Target, a DUF503 domain-containing protein from Candidatus Glassbacteria: MVIGVCTFDLYLAGIHSLKAKRGVLKRLKARIISKFNVSVAEVGAQDSWQRSRLAVAVVSNEQRFANQVLSKVSELVVSNGEVALIDQEMTFF

Starting nanobody, numbered sequentially along the chain: QVQLQESGGGLVQTGGSLRLSCKASGRTISLYAIAWSRQAPGKQREFVASIELLSGMRYYSGSVKGRFTVSRDNAKETVYLQMNDLKPEDSAVYYCAAHGPGSDFVGGLDAEYWGRGTQVTVSS

Predicted structure:
């Protein structure tokens, strides 16, 4: 059994309130969950209007499949017009 | 064909740090990713960390997350493994390995090219 986790450090340009940030993240999380069988949560920078750290987790039998799923999630995040990806890391347990 | 050479291993005390280097030579333009693995006596080889050479995407085993950092210097064709807060269980031969294009897995144990390994010994 493998658990893959990818963390995404995001920048949200033009956001001036936590309410606006939550709206952007809600839409992004909804798109991720609608396309992939994964768990998503904000895990850092909760008090910043312009920053967020999201974690996305997947359970798999194989590290290859966990990597494939999380790589596709990364592509979706990069293509989102409301956030900029600052950094990302993937960890396998 | 590609040649890989590890360096930077040695003896260090618990809590110490080492930086390993993996220098690639040969037809390196075809490489997609470089990975680190390790093998202790009597144990199976295990994945440690890897990095994609163009994107910079980094991958870690949970056992080293937060203590080890993989990085690259593409101009020197070298990948580094910075190992901090070392523990006796980190003692092993560390190998670098390389994946060519078309691989959709960068976790390291089925790599096309392998280095000779460098010994890391962490004393208690």
């Amino acid at each position: 059994m493998v658990i893959g986790v990818c963390t995404f450090d995001l920048y949200l340009a033009g956001i001036h309130s936590l309410k606006a940030k939550r709206g952007v993240l809600k839409r992004l999380k909804a798109r991720i969950i609608s396309k992939f069988n994964v768990s998503v949560a904000e895990v850092g920078a909760q008090d910043s209007w312009q920053r967020s750290r999201l974690a996305v987790a997947v359970v798999s039998n194989e590290q290859r499949f966990a990597n494939q799923v999380l790589s596709k999630v990364s592509e979706l995040v990069v293509s989102n017009g409301e956030v900029a990806l600052i950094d990302q890391e993937m960890t396998f347990f | 064909q590609v040649q890989l050479q590890e360096s930077g291993g040695g003896l260090v005390q618990t809590g110490g740090s080492l930086r390993l280097s993996c220098k690639a030579s040969g037809r390196t333009i075809s490489l997609y990713a470089i990975a680190w693995s390790r093998q202790a006596p009597g144990k199976q080889r295990e994945f440690v960390a890897s990095i994609e050479l163009l994107s910079g995407m980094r991958y870690y085993s949970g056992s080293v997350k937060g203590r080890f950092t993989v990085s690259r210097d593409n101009a020197k064709e070298t990948v580094y493994l910075q190992m901090n807060d070392l523990k006796p269980e980190d003692s092993a031969v560390y190998y670098c390995a390389a994946h060519g294009p078309g691989s959709d897995f960068v976790g390291g144990l089925d790599a096309e090219y392998w280095g000779r390994g460098t010994q890391v010994t962490v004393s208690s």

All structures and changes in binding described here are computed predictions, not measurements.

## Mutant 1: Y59M

Binder Y59, in CDR2, rests against M90 and F92 on a target strand. As far as binding the target goes, Y59M is predicted to be beneficial. The methionine keeps both contacts and also reaches target N67 on a helix, perhaps because its flexible chain adapts to the space between the two. This mutant becomes the template.

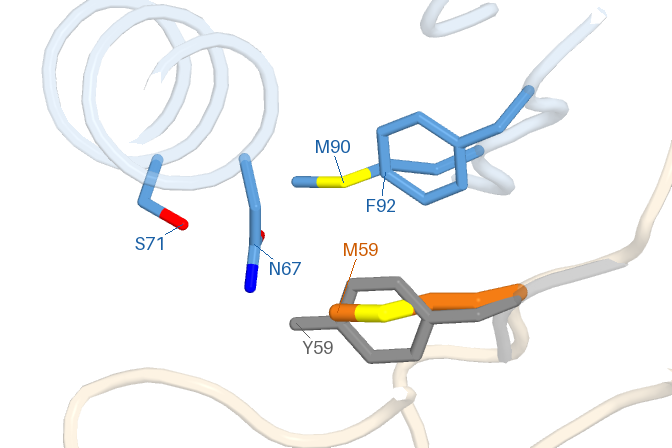
Y59M beside target N67, S71, M90 and F92, with the old side chain gray, the new one orange and target residues blue. These views use one predicted model apiece and draw its polar contacts as dashes; the text counts only contacts that most of the models share.

## Mutant 2: D104G

Binder D104, in CDR3, forms a salt bridge with target R64. In the D104G mutant, predicted binding is about as strong as in the template. Glycine only grazes target R64 and N67, which suggests that the salt bridge brings little net benefit. The mutation is not kept.

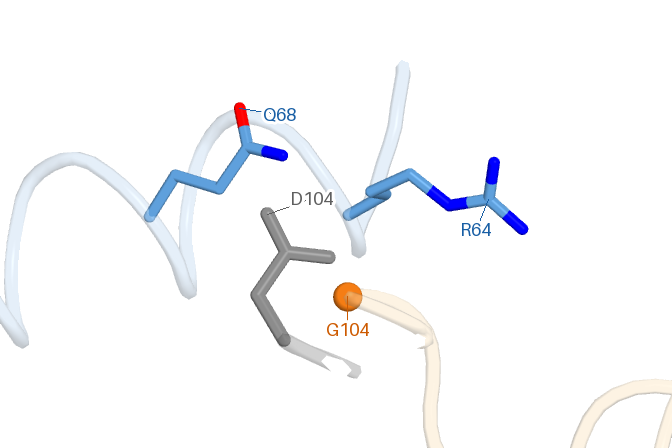
D104G with target R64 and Q68.

## Mutant 3: G107P

Binder G107, in CDR3, lightly brushes target Q63. For G107P, computed binding is on par with that of the template. Proline makes marginal contact with target N67, while target R64 gains a contact with binder V106 and a salt bridge with binder D110. These additions bring no evident advantage, and G107 stays.

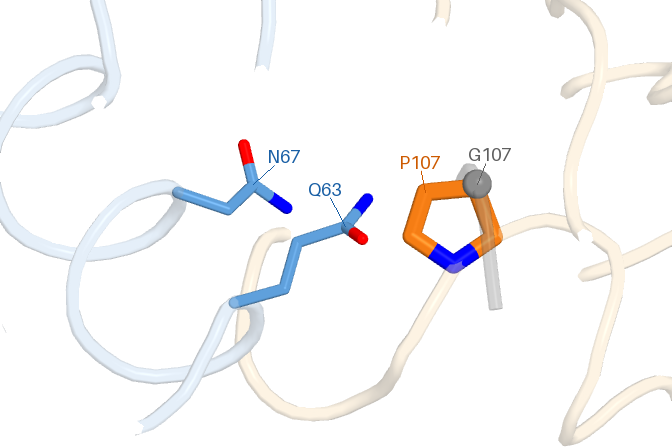
G107P with target Q63 and N67.

## Mutant 4: R58M+F105L

Binder R58, in CDR2, forms salt bridges with target D87 and E89 and pairs its backbone with target M90. Binder F105, in CDR3, just reaches target N67. R58M+F105L ranks as a heavy loser for predicted binding. The mutant cannot be placed reliably on the target. Loss of the charge pairing is a plausible cause, although the two mutations are not separated, and neither is kept.

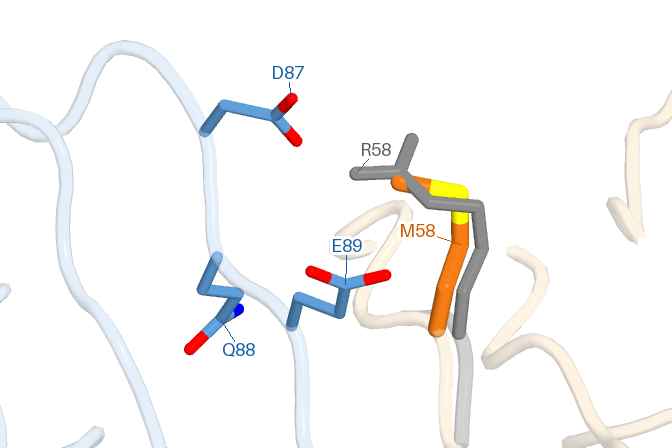
R58M with target D87, Q88 and E89.

## Mutant 5: R58N+D104M

This pair replaces binder R58, the partner of target D87 and E89, and binder D104, the partner of target R64. The prediction for R58N+D104M: a far worse binder. No dependable binding arrangement emerges. Since position 104 tolerates glycine, suspicion falls on the short, uncharged asparagine at 58, without being confirmed. The template is unchanged.

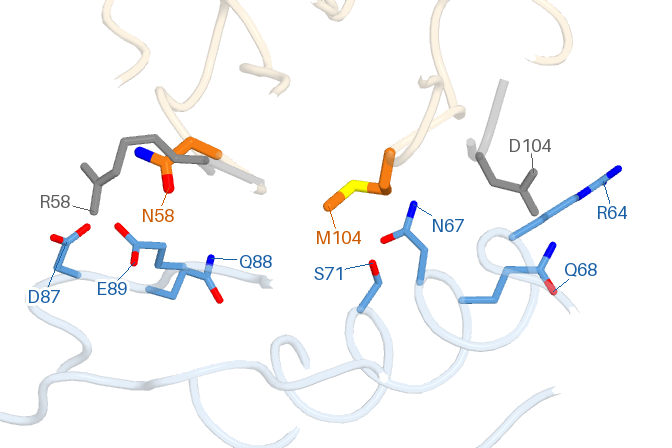
R58N+D104M laid onto the template's pose, with target residues including R64, Q68, D87 and E89.

## Mutant 6: M59F+D104G

Binder M59 lies against target N67, M90 and F92, and binder D104 pairs with target R64. Taken together, M59F+D104G appears to disfavor binding strongly in the model. The mutant's position on the target is uncertain, so contacts offer no explanation. D104G alone is neutral, which points to the phenylalanine or to an effect of the combination. Both mutations are dropped.

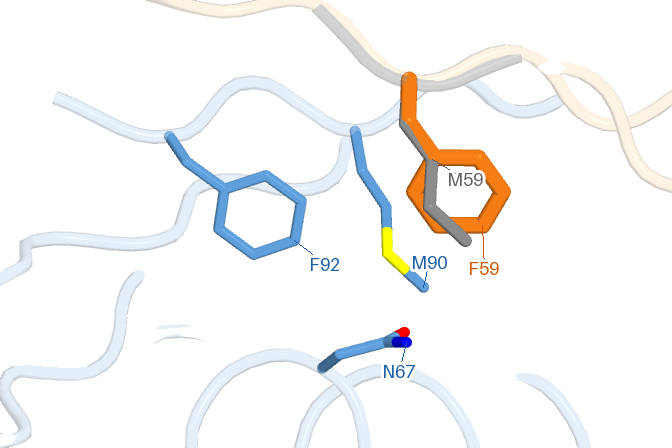
M59F laid onto the template's pose, with target N67, M90 and F92.

## Mutant 7: M57V+G107L

Binder M57, in CDR2, lies along target Q88, E89 and M90, while binder G107 skims target Q63. For binding the target, M57V+G107L is predicted to be detrimental. The binder shifts, valine retains only target Q88, and leucine finds no stable partner. The shorter, branched valine may cover the strand poorly, but either mutation could cause the shift. The template stands.

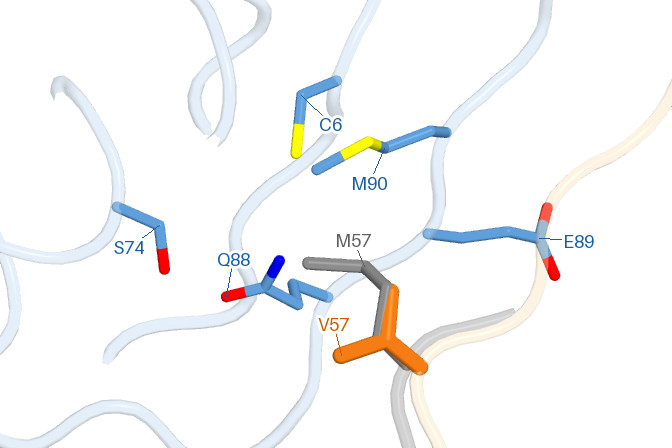
M57V with target C6, S74, Q88, E89 and M90.

## Mutant 8: D104H

Histidine replaces binder D104, which is salt-bridged to target R64. In the D104H mutant, the modelled association is about as strong as in the template. The new residue lies against target Q68 and makes a backbone hydrogen bond with target N67. These polar helix contacts may offset the lost charge pair. The mutation is not carried forward.

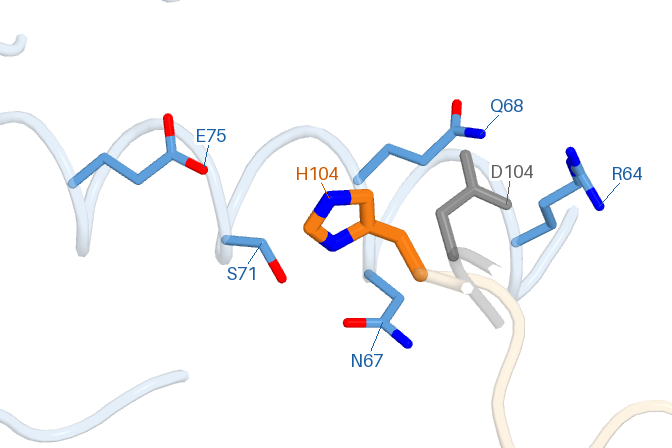
D104H with target R64, N67, Q68, S71 and E75.

## Mutant 9: V106I

Binder V106, in CDR3, has only a glancing contact with target N67. When V106I is assessed, its predicted binding is level with the template's. Isoleucine touches the same residue just as lightly, so its extra carbon probably buries little surface. V106 is retained.

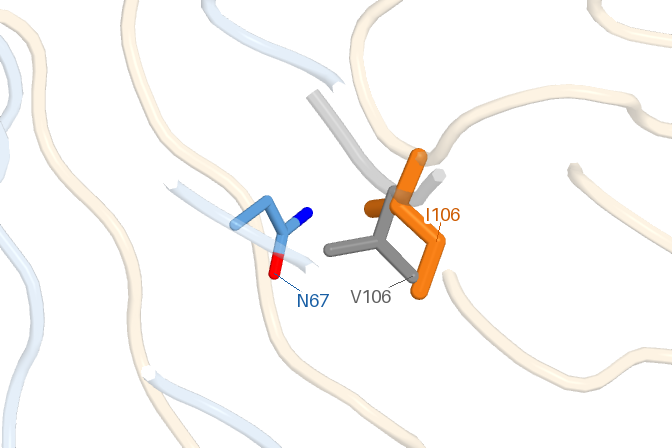
V106I with target N67.

## Mutant 10: R58I

Binder R58 pairs with target D87 and E89 through its side chain and with target M90 through its backbone. R58I counts as a loser for predicted binding, by a wide margin. No reliable complex is obtained. This single mutation isolates position 58 and suggests that a branched hydrocarbon cannot replace a long, positive side chain facing acidic residues. R58 stays.

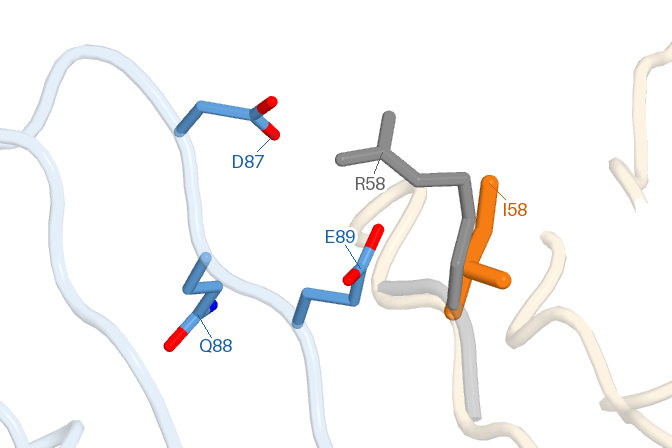
R58I laid onto the template's pose, with target D87, Q88 and E89.

## Mutant 11: D104L+V106S

Binder D104 bridges to target R64, and binder V106 grazes target N67. D104L+V106S: essentially no change in predicted binding. Leucine settles against target Q68, serine meets target R64, and binder F105 gains a backbone hydrogen bond with target N67. The loop seems able to trade one set of helix contacts for another. Neither mutation is adopted.

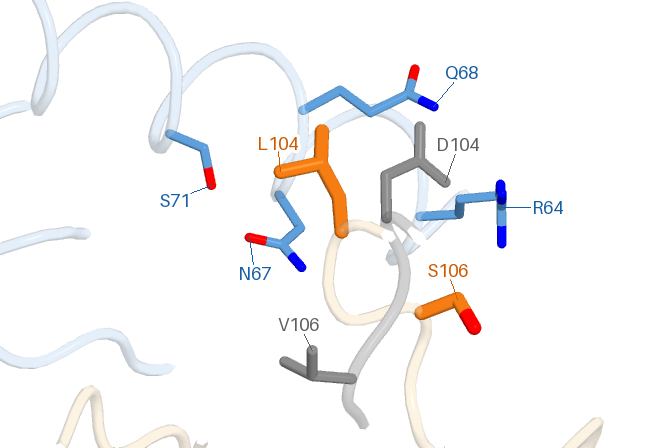
D104L+V106S with target R64, N67, Q68 and S71.

## Mutant 12: M57F

Binder M57 contacts target Q88, E89 and M90. Taken on its own, M57F appears to favor binding in the prediction. Phenylalanine keeps target Q88 and exchanges the other contacts for target L85 and D87. Its broad, rigid ring probably covers this patch well and buries nonpolar surface against the leucine. This mutant, carrying M57F+Y59M, becomes the template.

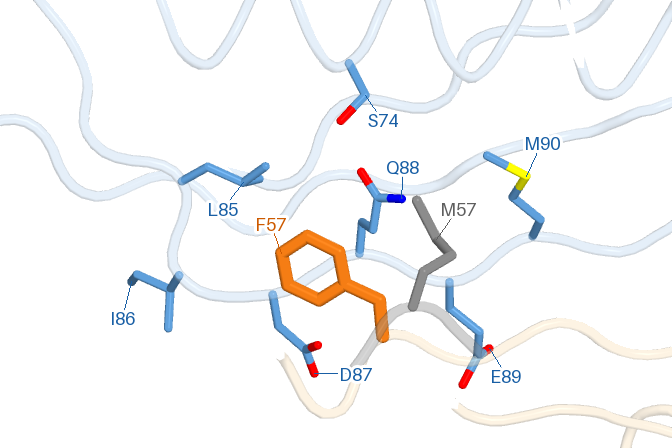
M57F with target residues including L85, D87, Q88, E89 and M90.

## Mutant 13: F57S

The ring of binder F57 sits on target L85, D87 and Q88. In terms of target binding, F57S is predicted to be highly detrimental. Serine touches target Q88 and hydrogen-bonds to it, but reaches neither of the others. A small polar group apparently cannot make up for the surface covered by the ring, and F57 remains.

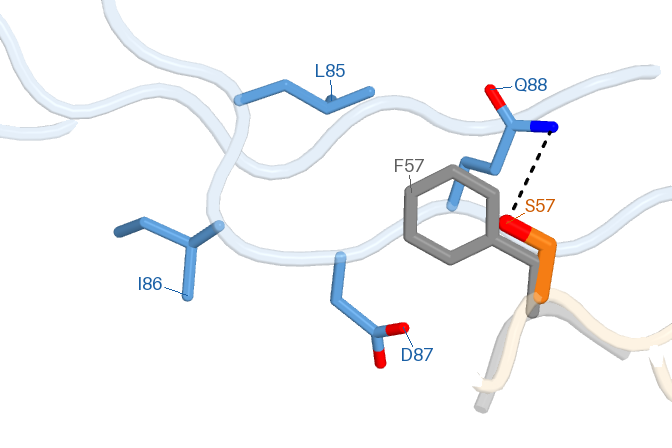
F57S with target L85, I86, D87 and Q88.

## Mutant 14: M59Y+G107I

In the current template, binder M59 contacts target M90 and F92, and binder G107 brushes target Q63. In the M59Y+G107I mutant, binding is predicted to be stronger than in the template. The restored tyrosine has the same partners as methionine, whereas isoleucine now fits against target Q63 and F92. Added nonpolar contact at 107 is a likely contributor, though the pair does not isolate it. Both mutations enter the template, which now differs from the start by M57F+G107I.

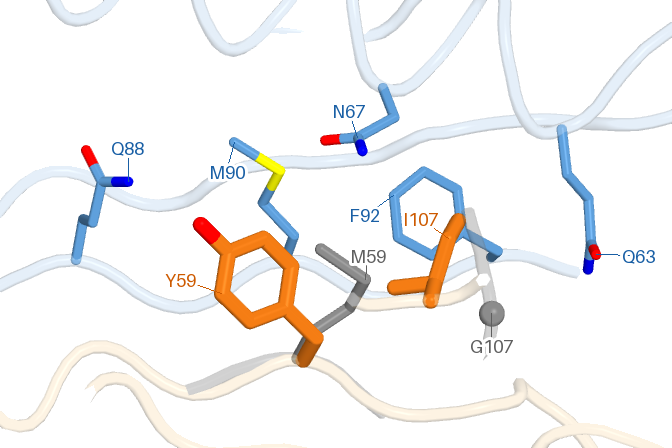
M59Y+G107I with target Q63, N67, Q88, M90 and F92.

## Mutant 15: I107V

Binder I107 leans on target Q63 and F92. For I107V, computed binding is weaker than that of the template. Valine keeps both partners and adds a backbone hydrogen bond with target Q63, so the contacts alone do not explain the loss. Being one carbon smaller, it may fill the space less completely. I107 is kept.

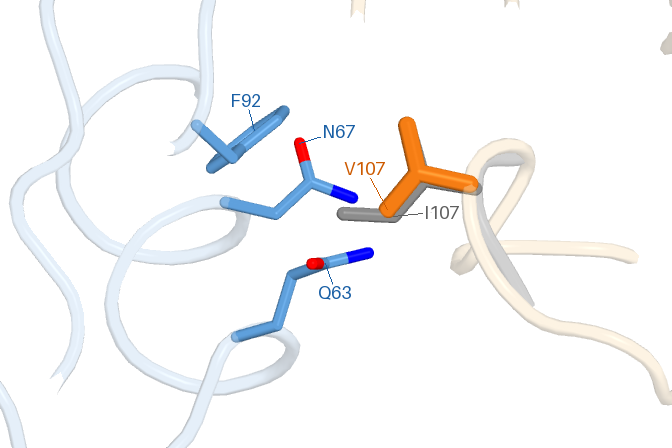
I107V with target Q63, N67 and F92.

## Mutant 16: G100R

Binder G100, in CDR3, has no persistent contact with the target. G100R rates as a winner for predicted binding. Arginine has no lasting target contact either, but the rest of the loop engages further: binder S103 meets target Q68, binder D104 hydrogen-bonds to that glutamine, and binder I107 gains a backbone hydrogen bond with target Q63. The effect is probably indirect, with the loss of a flexible glycine steadying the loop. This mutant becomes the template.

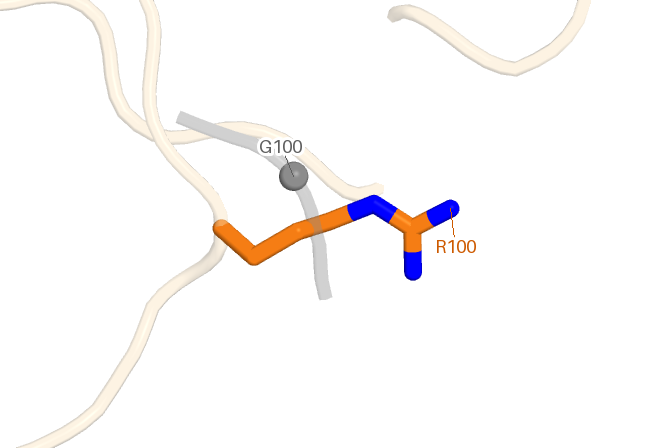
G100R, with no target residue close enough to be drawn.

## Mutant 17: R58F+Y59D

Binder R58 forms salt bridges with target D87 and E89 and backbone hydrogen bonds with target Q88 and M90. Binder Y59 rests on target M90. The expectation for R58F+Y59D: a much worse binder. The model finds no trustworthy placement. The pair removes a positive charge and adds a negative one near an acidic strand, while also taking a ring away from target M90, and any of these could contribute. The template is retained.

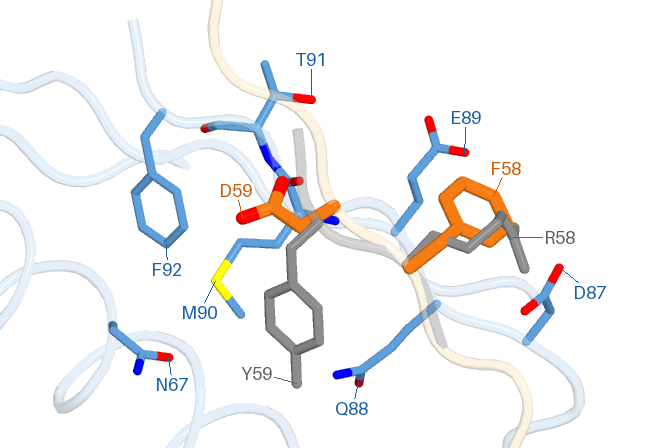
R58F+Y59D laid onto the template's pose, with target residues including D87, Q88, E89, M90 and F92.

## Mutant 18: F57L+S103Y

Binder F57 covers target L85, D87 and Q88, and binder S103, in CDR3, touches target Q68. Taken as a pair, F57L+S103Y appears to disfavor modelled binding greatly. Leucine holds only target Q88. Tyrosine spreads across target N67, Q68, S71 and K72 and hydrogen-bonds to target E75. Reduced coverage at 57 would fit the F57S result, but the bulky tyrosine may carry its own cost. Neither mutation is kept.

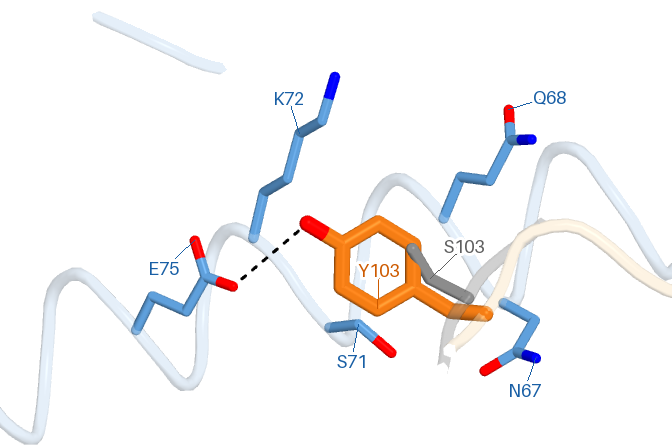
S103Y with target N67, Q68, S71, K72 and E75.

## Mutant 19: F57M

The starting methionine replaces binder F57, which lies against target L85, D87 and Q88. As far as predicted binding goes, F57M is strongly detrimental. Methionine returns to target Q88, E89 and M90. Elsewhere, binder D104 loses its hydrogen bond to target Q68, binder I107 trades side-chain contact with target N67 for Q63, and binder Y59 gains target F92. The ring thus seems to matter both locally and for how CDR3 sits. The template keeps F57.

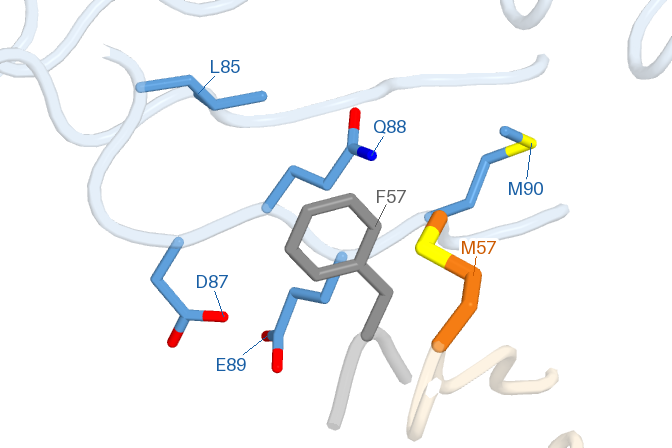
F57M with target L85, D87, Q88, E89 and M90.

## Final design and target preferences

The best design is mutant 16, which carries M57F+G100R+G107I relative to the start. It is predicted to bind far better than the starting nanobody, and its interface is modelled with confidence.

Final sequence: QVQLQESGGGLVQTGGSLRLSCKASGRTISLYAIAWSRQAPGKQREFVASIELLSGFRYYSGSVKGRFTVSRDNAKETVYLQMNDLKPEDSAVYYCAAHRPGSDFVIGLDAEYWGRGTQVTVSS

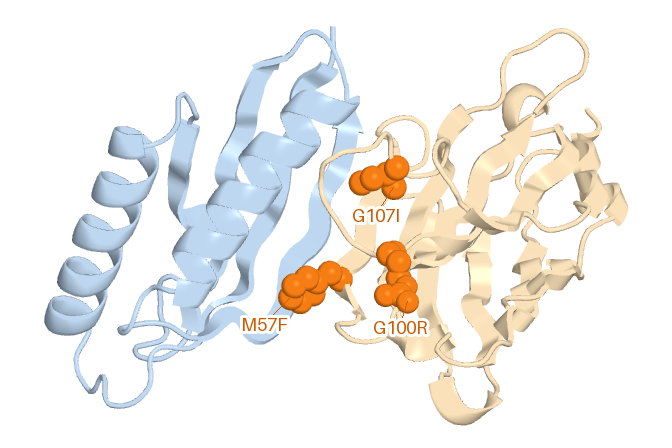
The final complex, with the target pale blue, the binder pale orange and the side chains that differ from the start as orange spheres.

The predictions favor a binder that pairs its backbone with the target strand and complements its negative charge. Binder R58, Y60 and G62 form backbone hydrogen bonds along target Q88, M90 and F92. Binder R58 also bridges to target D87 and E89, and binder K65 to target E89. The framework residues Y60, G62 and K65 are untested, so their importance is inferred from structure alone.

Around this pairing, the favored binder side chains are an aromatic ring at 57 that reaches target L85, and isoleucine at 107 against target F92. Position 59 accepts methionine or tyrosine against target M90, with methionine preferred in the starting background. Arginine at 100 is favored over glycine, apparently through loop shape. Binder positions 104 and 106 tolerate several substitutions without gain, and extra contacts with the target helix do not by themselves signal stronger predicted binding.

The predictions argue against replacing binder R58, since every mutant lacking it loses a reliable placement, and against smaller side chains in place of binder F57 or I107.